How does a small protein grip a site that is part strand, part helix? On ADP-ribosylation factor-like protein 6, the strands offered backbone groups in need of hydrogen-bond partners, while aromatic and aliphatic side chains nearby needed shelter from water. Our 89-residue minibinder faced both demands.

The target sequence: FCIKFKCAYRQLKKKEARILCVGLDNSGKSTIINQLKPVRSRNVEVVPTVGFCVEQFNAGALSFTVFDMSGQGRYRSLWEHYYNSCDAIIFVVDSTDRIRMTVAKEELNQLLRHKQIVQKRSLPFLFFSNKSDLRQSVSAVKCAQLMGLDAGRPWHICPCNALTGEGLNEGLGWLSDQIITLKSK

The starting binder: SPATERAIARVIAKLRAAIADARRKLAAKGGDDVVVDVTFPLNEKGLTDADMSRVFAQFSGDELHMIMTLIGTAELEEVEDPDADEENQ

A model of the two together, with the target as the first chain:
């Protein structure tokens, strides 16, 4: 028993940025990814057939391929084999939920201890501290402390609102600069 | 088990065929978007997470990138039973 799929592959004309986007369910991850696209390219979310989605869009000098990594165990081994080939990680955190932030920290630590990630000391991590507009939110500085971010690799944290897009362009700008620098070497 | 090894080989072959088909279509189109028909063994029984790790270990980083992109863009078509003339796998 097999299921047939129709898949699309876009040949990119600009230098490609290969991004894994990670975060717990309900962190706002999918909304952020949609908001990073140009307004014209924003669409109703595509229903994934195998447990994760990909979004491709141009921004500045780069063509972004962003994999929205849902927590489906079947394909975790696929994305773990892919760590060595990605150019950056976006990690989305709900700044209002300290309990889930503890779970998010454990997920981050498991990622950081993976051998392919340990070997890539220059791999940039962009953190979006989502829902920063809500009264219960913690500051980006406090969020970085709670997540235990270390100085061993490039990282940046941006407070953001996924619904309005506030903070997202600043984060994408930092990430683009990191990727362009790495690819010029 | 022999059934597990045959299932692993089948998955590898299907992924390699999808990669080859995508590459042929990209070469013919000169840089335009291409559509690739892919049969994924989503319900392949008997394969553990360790077995799937063995599958993915057989591919280069660029091949894995193409696999990720194909899977992430996959849309379910109207399904014909692809096993109508074959025994169920």
């Amino acid at each position: 028993f097999c299921i047939k799929f129709k898949c699309a592959y876009r040949q990119l004309k600009k230098k490609e940025a290969r991004i894994l986007c990670v975060g717990l369910d309900n962190s706002g991850k999918s909304t952020i990814i949609n908001q990073l696209k140009p307004v014209r390219s924003r669409n109703v979310e595509v229903v994934p057939t195998v447990g994760f989605c990909v979004e491709q869009f141009n921004a500045g000098a780069l063509s972004f391929t962003v994999f929205d990594m849902s927590g489906q165990g079947r394909y975790r081994s696929l994305w773990e084999h892919y760590y060595n080939s990605c150019d950056a990680i976006i990690f989305v955190v709900d700044s209002t939920d300290r309990i889930r932030m503890t779970v998010a920290k454990e997920e981050l630590n498991q990622l950081l201890r993976h051998k392919q990630i340990v070997q890539k000391r220059s791999l940039p991590f962009l953190f979006f501290s989502n829902k920063s507009d809500l009264r219960q939110s913690v500051s980006a500085v406090k969020c970085a402390q709670l997540m235990g971010l270390d100085a061993g690799r490039p990282w940046h944290i941006c407070p953001c609102n996924a619904l309005t897009g506030e903070g997202l362009n600043e984060g994408l700008g930092w990430l683009s600069d990191q990727i362009i620098t790495l690819k010029s070497k | 088990s022999p059934a597990t090894e045959r299932a692993i080989a089948r998955v590898i072959a299907k992924l390699r065929a999808a990669i080859a088909d995508a590459r042929r279509k990209l070469a013919a189109k000169g840089g335009d978007d291409v559509v690739v028909d892919v049969t994924f063994p989503l319900n392949e029984k008997g394969l553990t997470d360790a077995d799937m790790s063995r599958v993915f270990a057989q591919f280069s980083g660029d091949e894995l990138h193409m696999i990720m992109t194909l899977i992430g863009t996959a849309e379910l078509e109207e399904v014909e039973d692809p096993d109508a003339d074959e025994e169920n796998q």

All structures and effects on binding here came from computer modelling, and none were measured. Each step mutated the incumbent, the best binder design so far.

## Step 1: Two threonines

Pro41Thr+Thr69Ile was likely an improvement, and it became the incumbent. On the binder's first strand, Thr41 reached target Lys4, where proline had made no lasting contact. On its third helix, Ile69 kept target Tyr9 and added Thr65 and Phe67. Threonine suits a strand better than proline, and isoleucine suits an aromatic neighbourhood, so either could have helped.

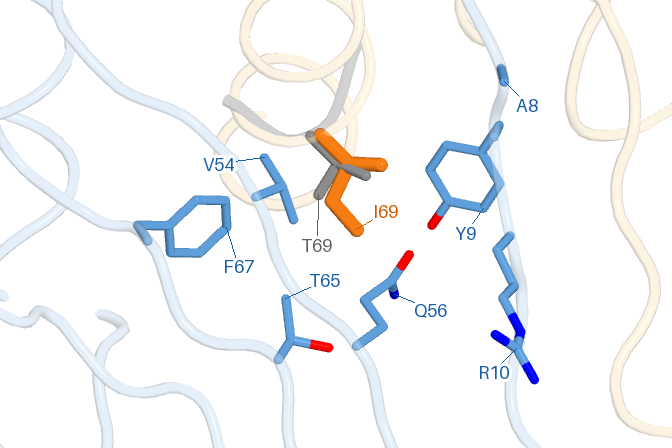
Thr69Ile near target Tyr9, Thr65 and Phe67, with the old side chain gray, the new one orange and target residues blue. Here and below, any dashes link polar atoms that lie close in one sampled model; a bond that most other predictions lack is treated as absent in the text.

## Step 2: Along the strands

The predicted binding call for Val38Met+Glu77Gln was no change, so the incumbent stayed. Both positions kept their backbone hydrogen bonds, to target Cys7 and Lys4 respectively. Neutral Gln77 gave up the salt bridge to target Lys6, which suggested that this charge pair was dispensable.

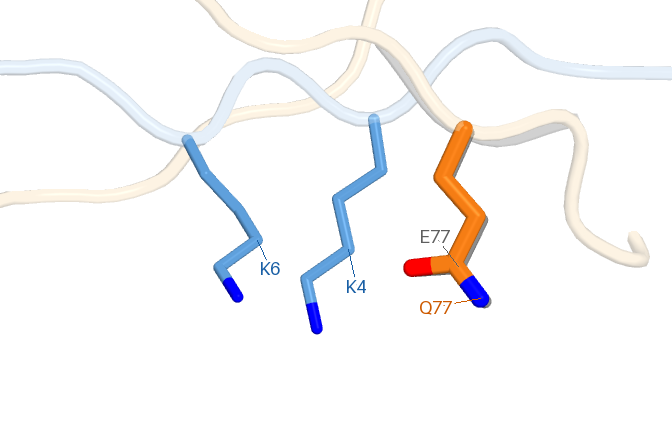
Glu77Gln beside target Lys4 and Lys6.

## Step 3: Small side chains

With Ala22Val+Thr73Ser+Leu76Val, the binder likely ranked above the incumbent, and all three mutations were carried forward. Val22, on the first helix, gained a contact with target Tyr9. Ser73 stayed against target Val54 but released Ala8. On the second strand, Val76 kept target Ile3 and Phe5 and exchanged Val50 for Val47. Better hydrophobic fit was plausible, though no mutation was tested alone.

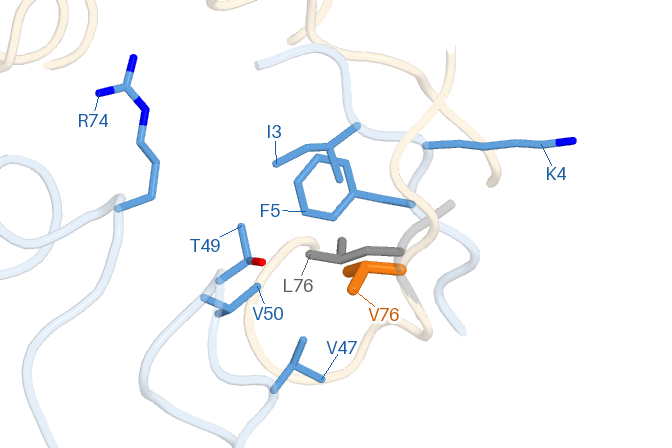
Leu76Val among target Ile3, Phe5, Val47 and Val50.

## Step 4: The end of the third helix

For predicted binding, Leu70Met+Ala74Ser was neutral, and we kept the incumbent. Methionine, similarly hydrophobic, covered target Cys7 and Tyr9 as leucine had. In the following loop, Ser74 retained target Phe5 but lost Cys7. Binder Glu44 and Leu47 also lost hydrogen bonds to target Arg74, at no apparent net cost.

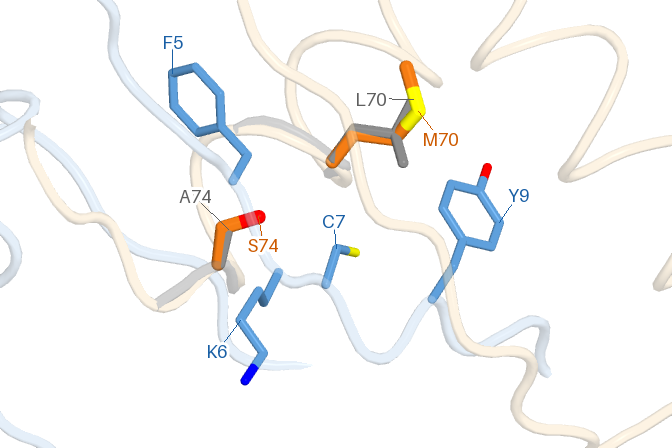
Leu70Met and Ala74Ser near target Phe5, Cys7 and Tyr9.

## Step 5: Three new rings

Against the incumbent, Thr39Phe+Glu44Trp+Met68Pro was predicted to leave a far poorer binder. Met68 had nestled among target Phe52, Phe67, Leu78, Trp79 and Tyr82. Proline lost Leu78 and Trp79, and may also have distorted the helix. Trp44 traded glutamate's polar links to target Phe1, Arg74 and Tyr75 for packing against Ile3 and Phe5, while Phe39 shifted from target Lys4 to Lys6. The damage could have had several sources.

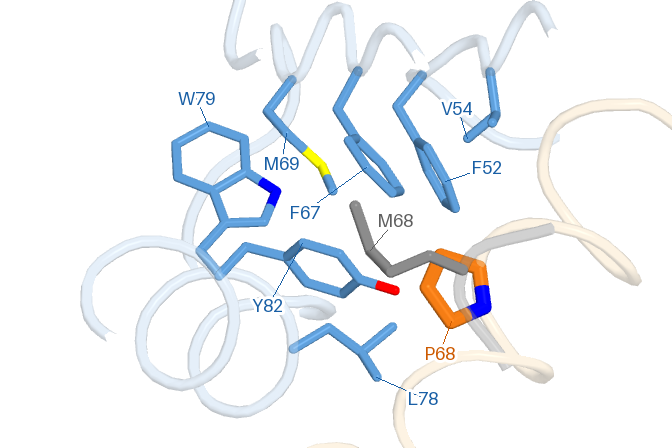
Met68Pro facing target Phe52, Phe67, Leu78, Trp79 and Tyr82.

## Step 6: Leaving the first strand

Asn43Gln+Leu47Thr was likely a setback. Asn43 had rested on target Cys2, whereas the longer glutamine only grazed Cys2 and Phe1. Thr47 lost leucine's backbone hydrogen bond to target Arg74, but that bond had also vanished harmlessly in step 4, so it was hardly a full explanation.

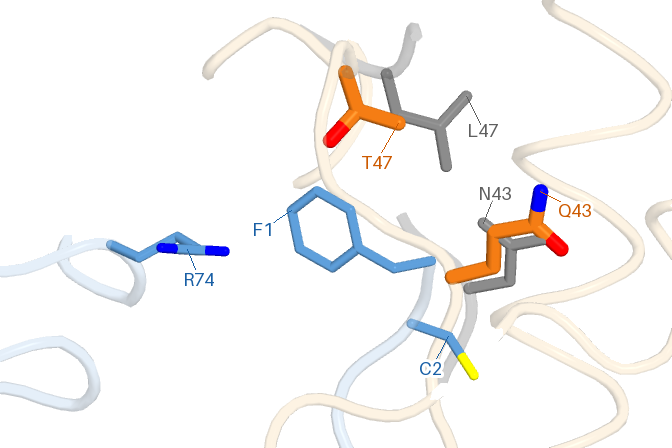
Asn43Gln and Leu47Thr near target Phe1, Cys2 and Arg74.

## Step 7: An amide and two aromatics

The computed binding call for Ser53Asn+Ser73Tyr+Val79Phe was a loss. Asn53, on the second helix, added a hydrogen bond to target His81, and Phe79, in the tail, added target Ile3. Tyr73 touched target Val54, just as serine had. These contacts did not explain the decline, though the extra bulk may have been awkward to accommodate.

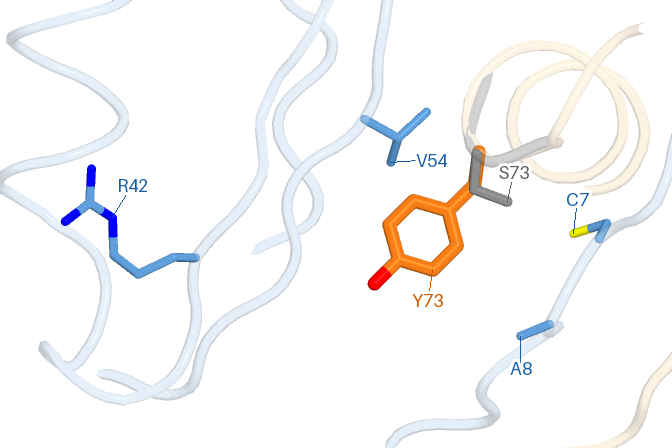
Ser73Tyr near target Cys7, Ala8 and Val54.

## Step 8: An isomer and a tail residue

With Ile71Leu+Asp81Ser, the binder likely ranked below the incumbent. Ile71, on the third helix, had met target Phe5, Val50, Phe52 and Tyr75. Leucine kept the aromatics but missed Val50. Since binder position 81 only skimmed the target either way, the shifted branch point at 71 was the likelier cause.

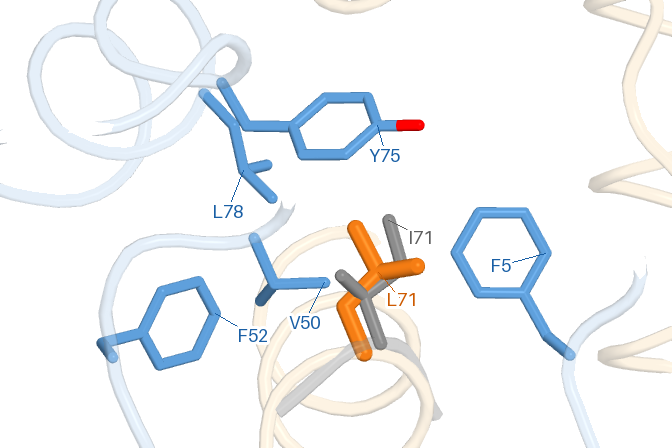
Ile71Leu among target Phe5, Val50, Phe52 and Tyr75.

## Step 9: Helix and tail

As far as predicted binding went, Met66Leu+Val79Ile+Pro82Asn was detrimental. Leu66 still lay against target Tyr9, and Ile79 preserved valine's contacts with target Cys2 and Lys4. Asn82 lost only proline's faint brush with target Cys2. Such small differences left the result unexplained, although removing proline might have loosened the tail.

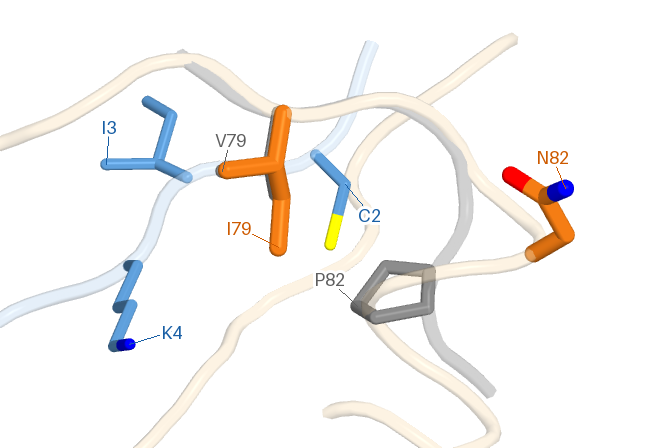
Val79Ile and Pro82Asn near target Cys2, Ile3 and Lys4.

## Step 10: Three helical positions

Ser53His+Ile69Met+Ser73Tyr was predicted to bind more poorly than the incumbent. His53 added packing on target Ser77, Glu80 and His81, with hydrogen bonds to the latter two. Met69 exchanged target Thr65 for Val54, and Tyr73 picked up target Ala8. A richer set of contacts was evidently no guarantee. Tyr73 had now appeared in two weaker designs, though never alone.

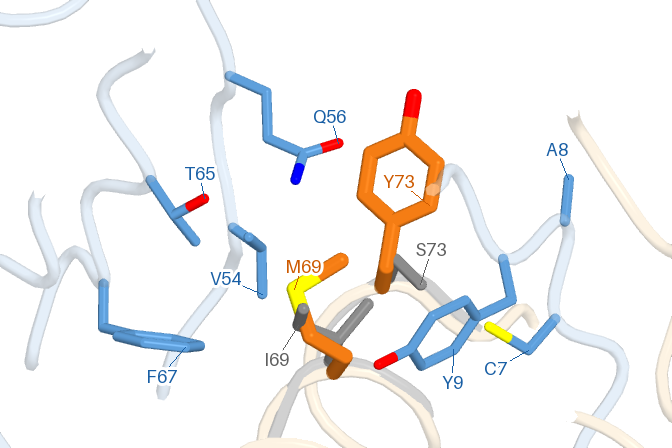
Ile69Met and Ser73Tyr near target Ala8, Tyr9, Val54, Thr65 and Phe67.

## Step 11: Rearranging charge

Val35Glu+Leu64Asn+Glu75Lys was likely a wash, leaving the incumbent in place. Glu35 kept valine's packing on target Ala8 and Arg10 and formed a salt bridge with the arginine. Asn64 touched target Leu78 instead of His81. Lys75 kept the backbone hydrogen bond to target Lys6, an interaction that needs no particular side-chain charge.

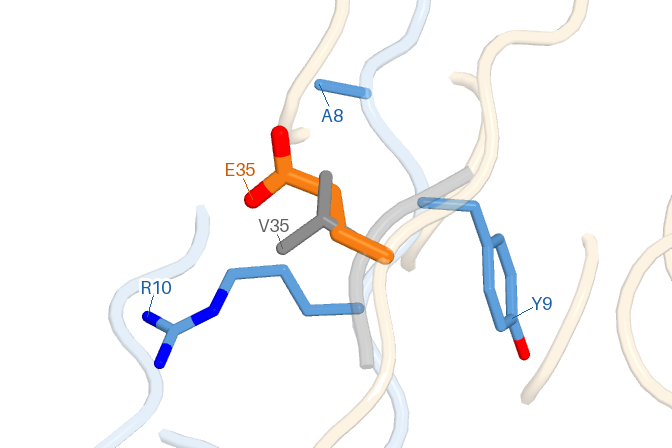
Val35Glu beside target Ala8 and Arg10.

## Step 12: Redistributing bulk

The modelled binding call for Lys45Tyr+Phe56Ala+Gly72Asn was a large loss. Tyr45 gave up a backbone hydrogen bond to target Phe1. Without the phenyl ring, Ala56 on the second helix no longer reached target Tyr75 or Ser77. Gly72 had bonded backbone to backbone with target Val54, and asparagine moved that bond to Cys53, perhaps because so close an approach left little room for a side chain.

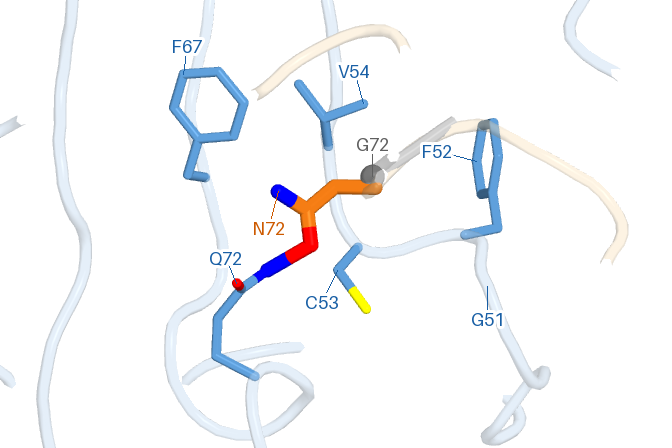
Gly72Asn beside target Cys53 and Val54.

## Step 13: Moving an aspartate

With Asp37Gly+Ala57Val+Met68Asp, the binder likely ranked far below the incumbent. No reliable bound arrangement emerged, so we could reason only from the old contacts. Asp37 and Ala57 had scarcely met the target, whereas Met68 had occupied its aromatic cluster. Burying a carboxylate there would be costly, making Asp68 the chief suspect, though glycine might also have weakened the first strand.

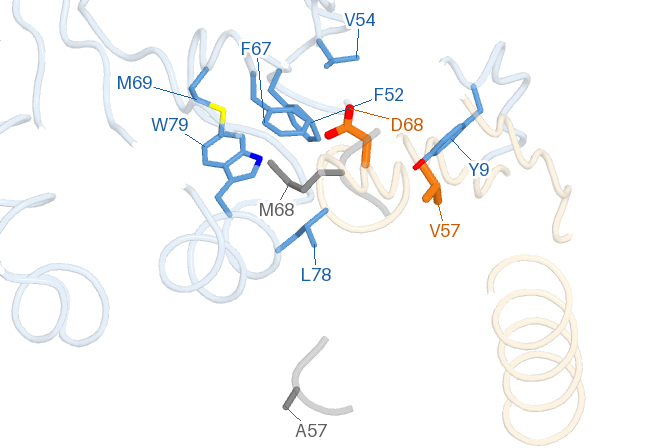
Met68Asp and Ala57Val, with the variant laid onto the earlier design's pose, and target Phe52, Phe67, Leu78 and Trp79 drawn.

## Step 14: Two leucines

For predicted binding, Leu26Tyr+Leu70Ile was detrimental. Tyr26, on the first helix, added packing on target Tyr9 and a hydrogen bond to the backbone of target Gln11. Meanwhile binder Val34 lost its own backbone bond to Gln11, so tyrosine may have disturbed the strand pairing. Ile70 kept target Cys7 and Tyr9, although isoleucine is less comfortable in helices.

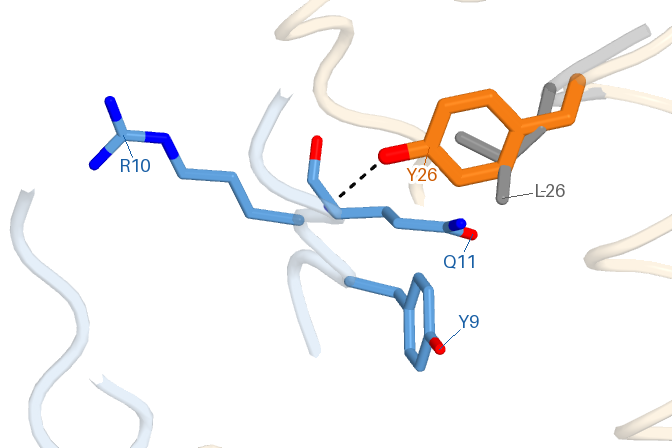
Leu26Tyr beside target Tyr9 and Gln11.

## Step 15: Polar groups on the strands and loop

Against the incumbent, Val35Tyr+Ala74Asp+Val76Asn was predicted to give a poorer binder. Tyr35 kept target Ala8 and Arg10, but Asp74 abandoned target Phe5 and Cys7. Asn76 gained a hydrogen bond to target Thr49 while losing Ile3 and Val47. The polar side chains at 74 and 76 probably suited this greasy patch badly.

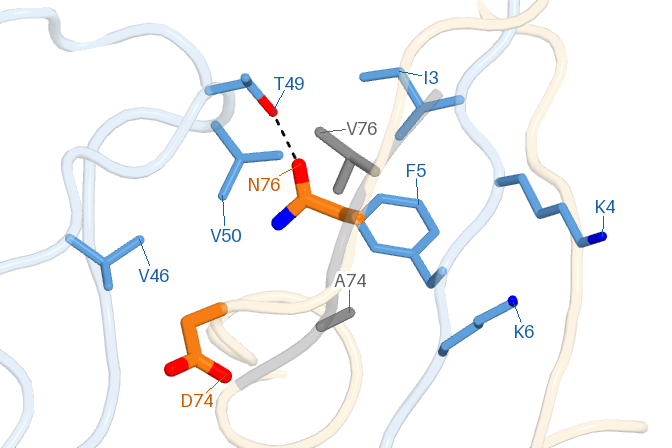
Ala74Asp and Val76Asn near target Ile3, Phe5 and Thr49.

## What the predictions favored

The best design came from step 3 and carried Ala22Val+Pro41Thr+Thr69Ile+Thr73Ser+Leu76Val. It was predicted to bind far better than the starting design, with a confidently modelled interface.

Its sequence: SPATERAIARVIAKLRAAIADVRRKLAAKGGDDVVVDVTFTLNEKGLTDADMSRVFAQFSGDELHMIMILIGSAEVEEVEDPDADEENQ

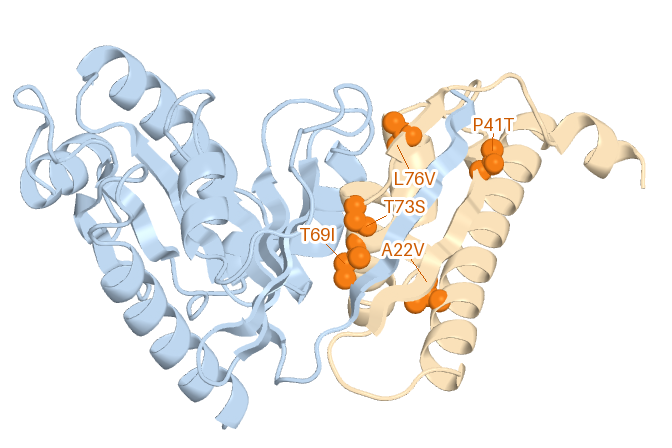
The final complex, with the target pale blue, the binder pale orange and side chains that differ from the start as orange spheres.

So what did this target want? The predictions favored backbone pairing along both edges of its opening strand, through binder residues 34 to 45 on one side and 75 to 79 on the other. Side chains at 35, 38, 75 and 77 seemed flexible in identity, and adding or removing a salt bridge there came with no net change.

The favored hydrophobic core had Met68 in the target's aromatic cluster, flanked by Ile69 and the branched Ile71, with Phe56 against the target's helix. Val22 and Val76 supplied compact packing, while positions 72 to 74 did best small. Binder Asp62, His65 and Glu44 made polar contacts around the rim.

The predictions argued against proline or charge at 68, trimming Phe56, bulk at 72 or 73, and strongly polar groups at 74 and 76. Because mutations always came in groups, each warning remained an inference, but together they favored a snug hydrophobic fit and intact backbone pairing over simply adding contacts.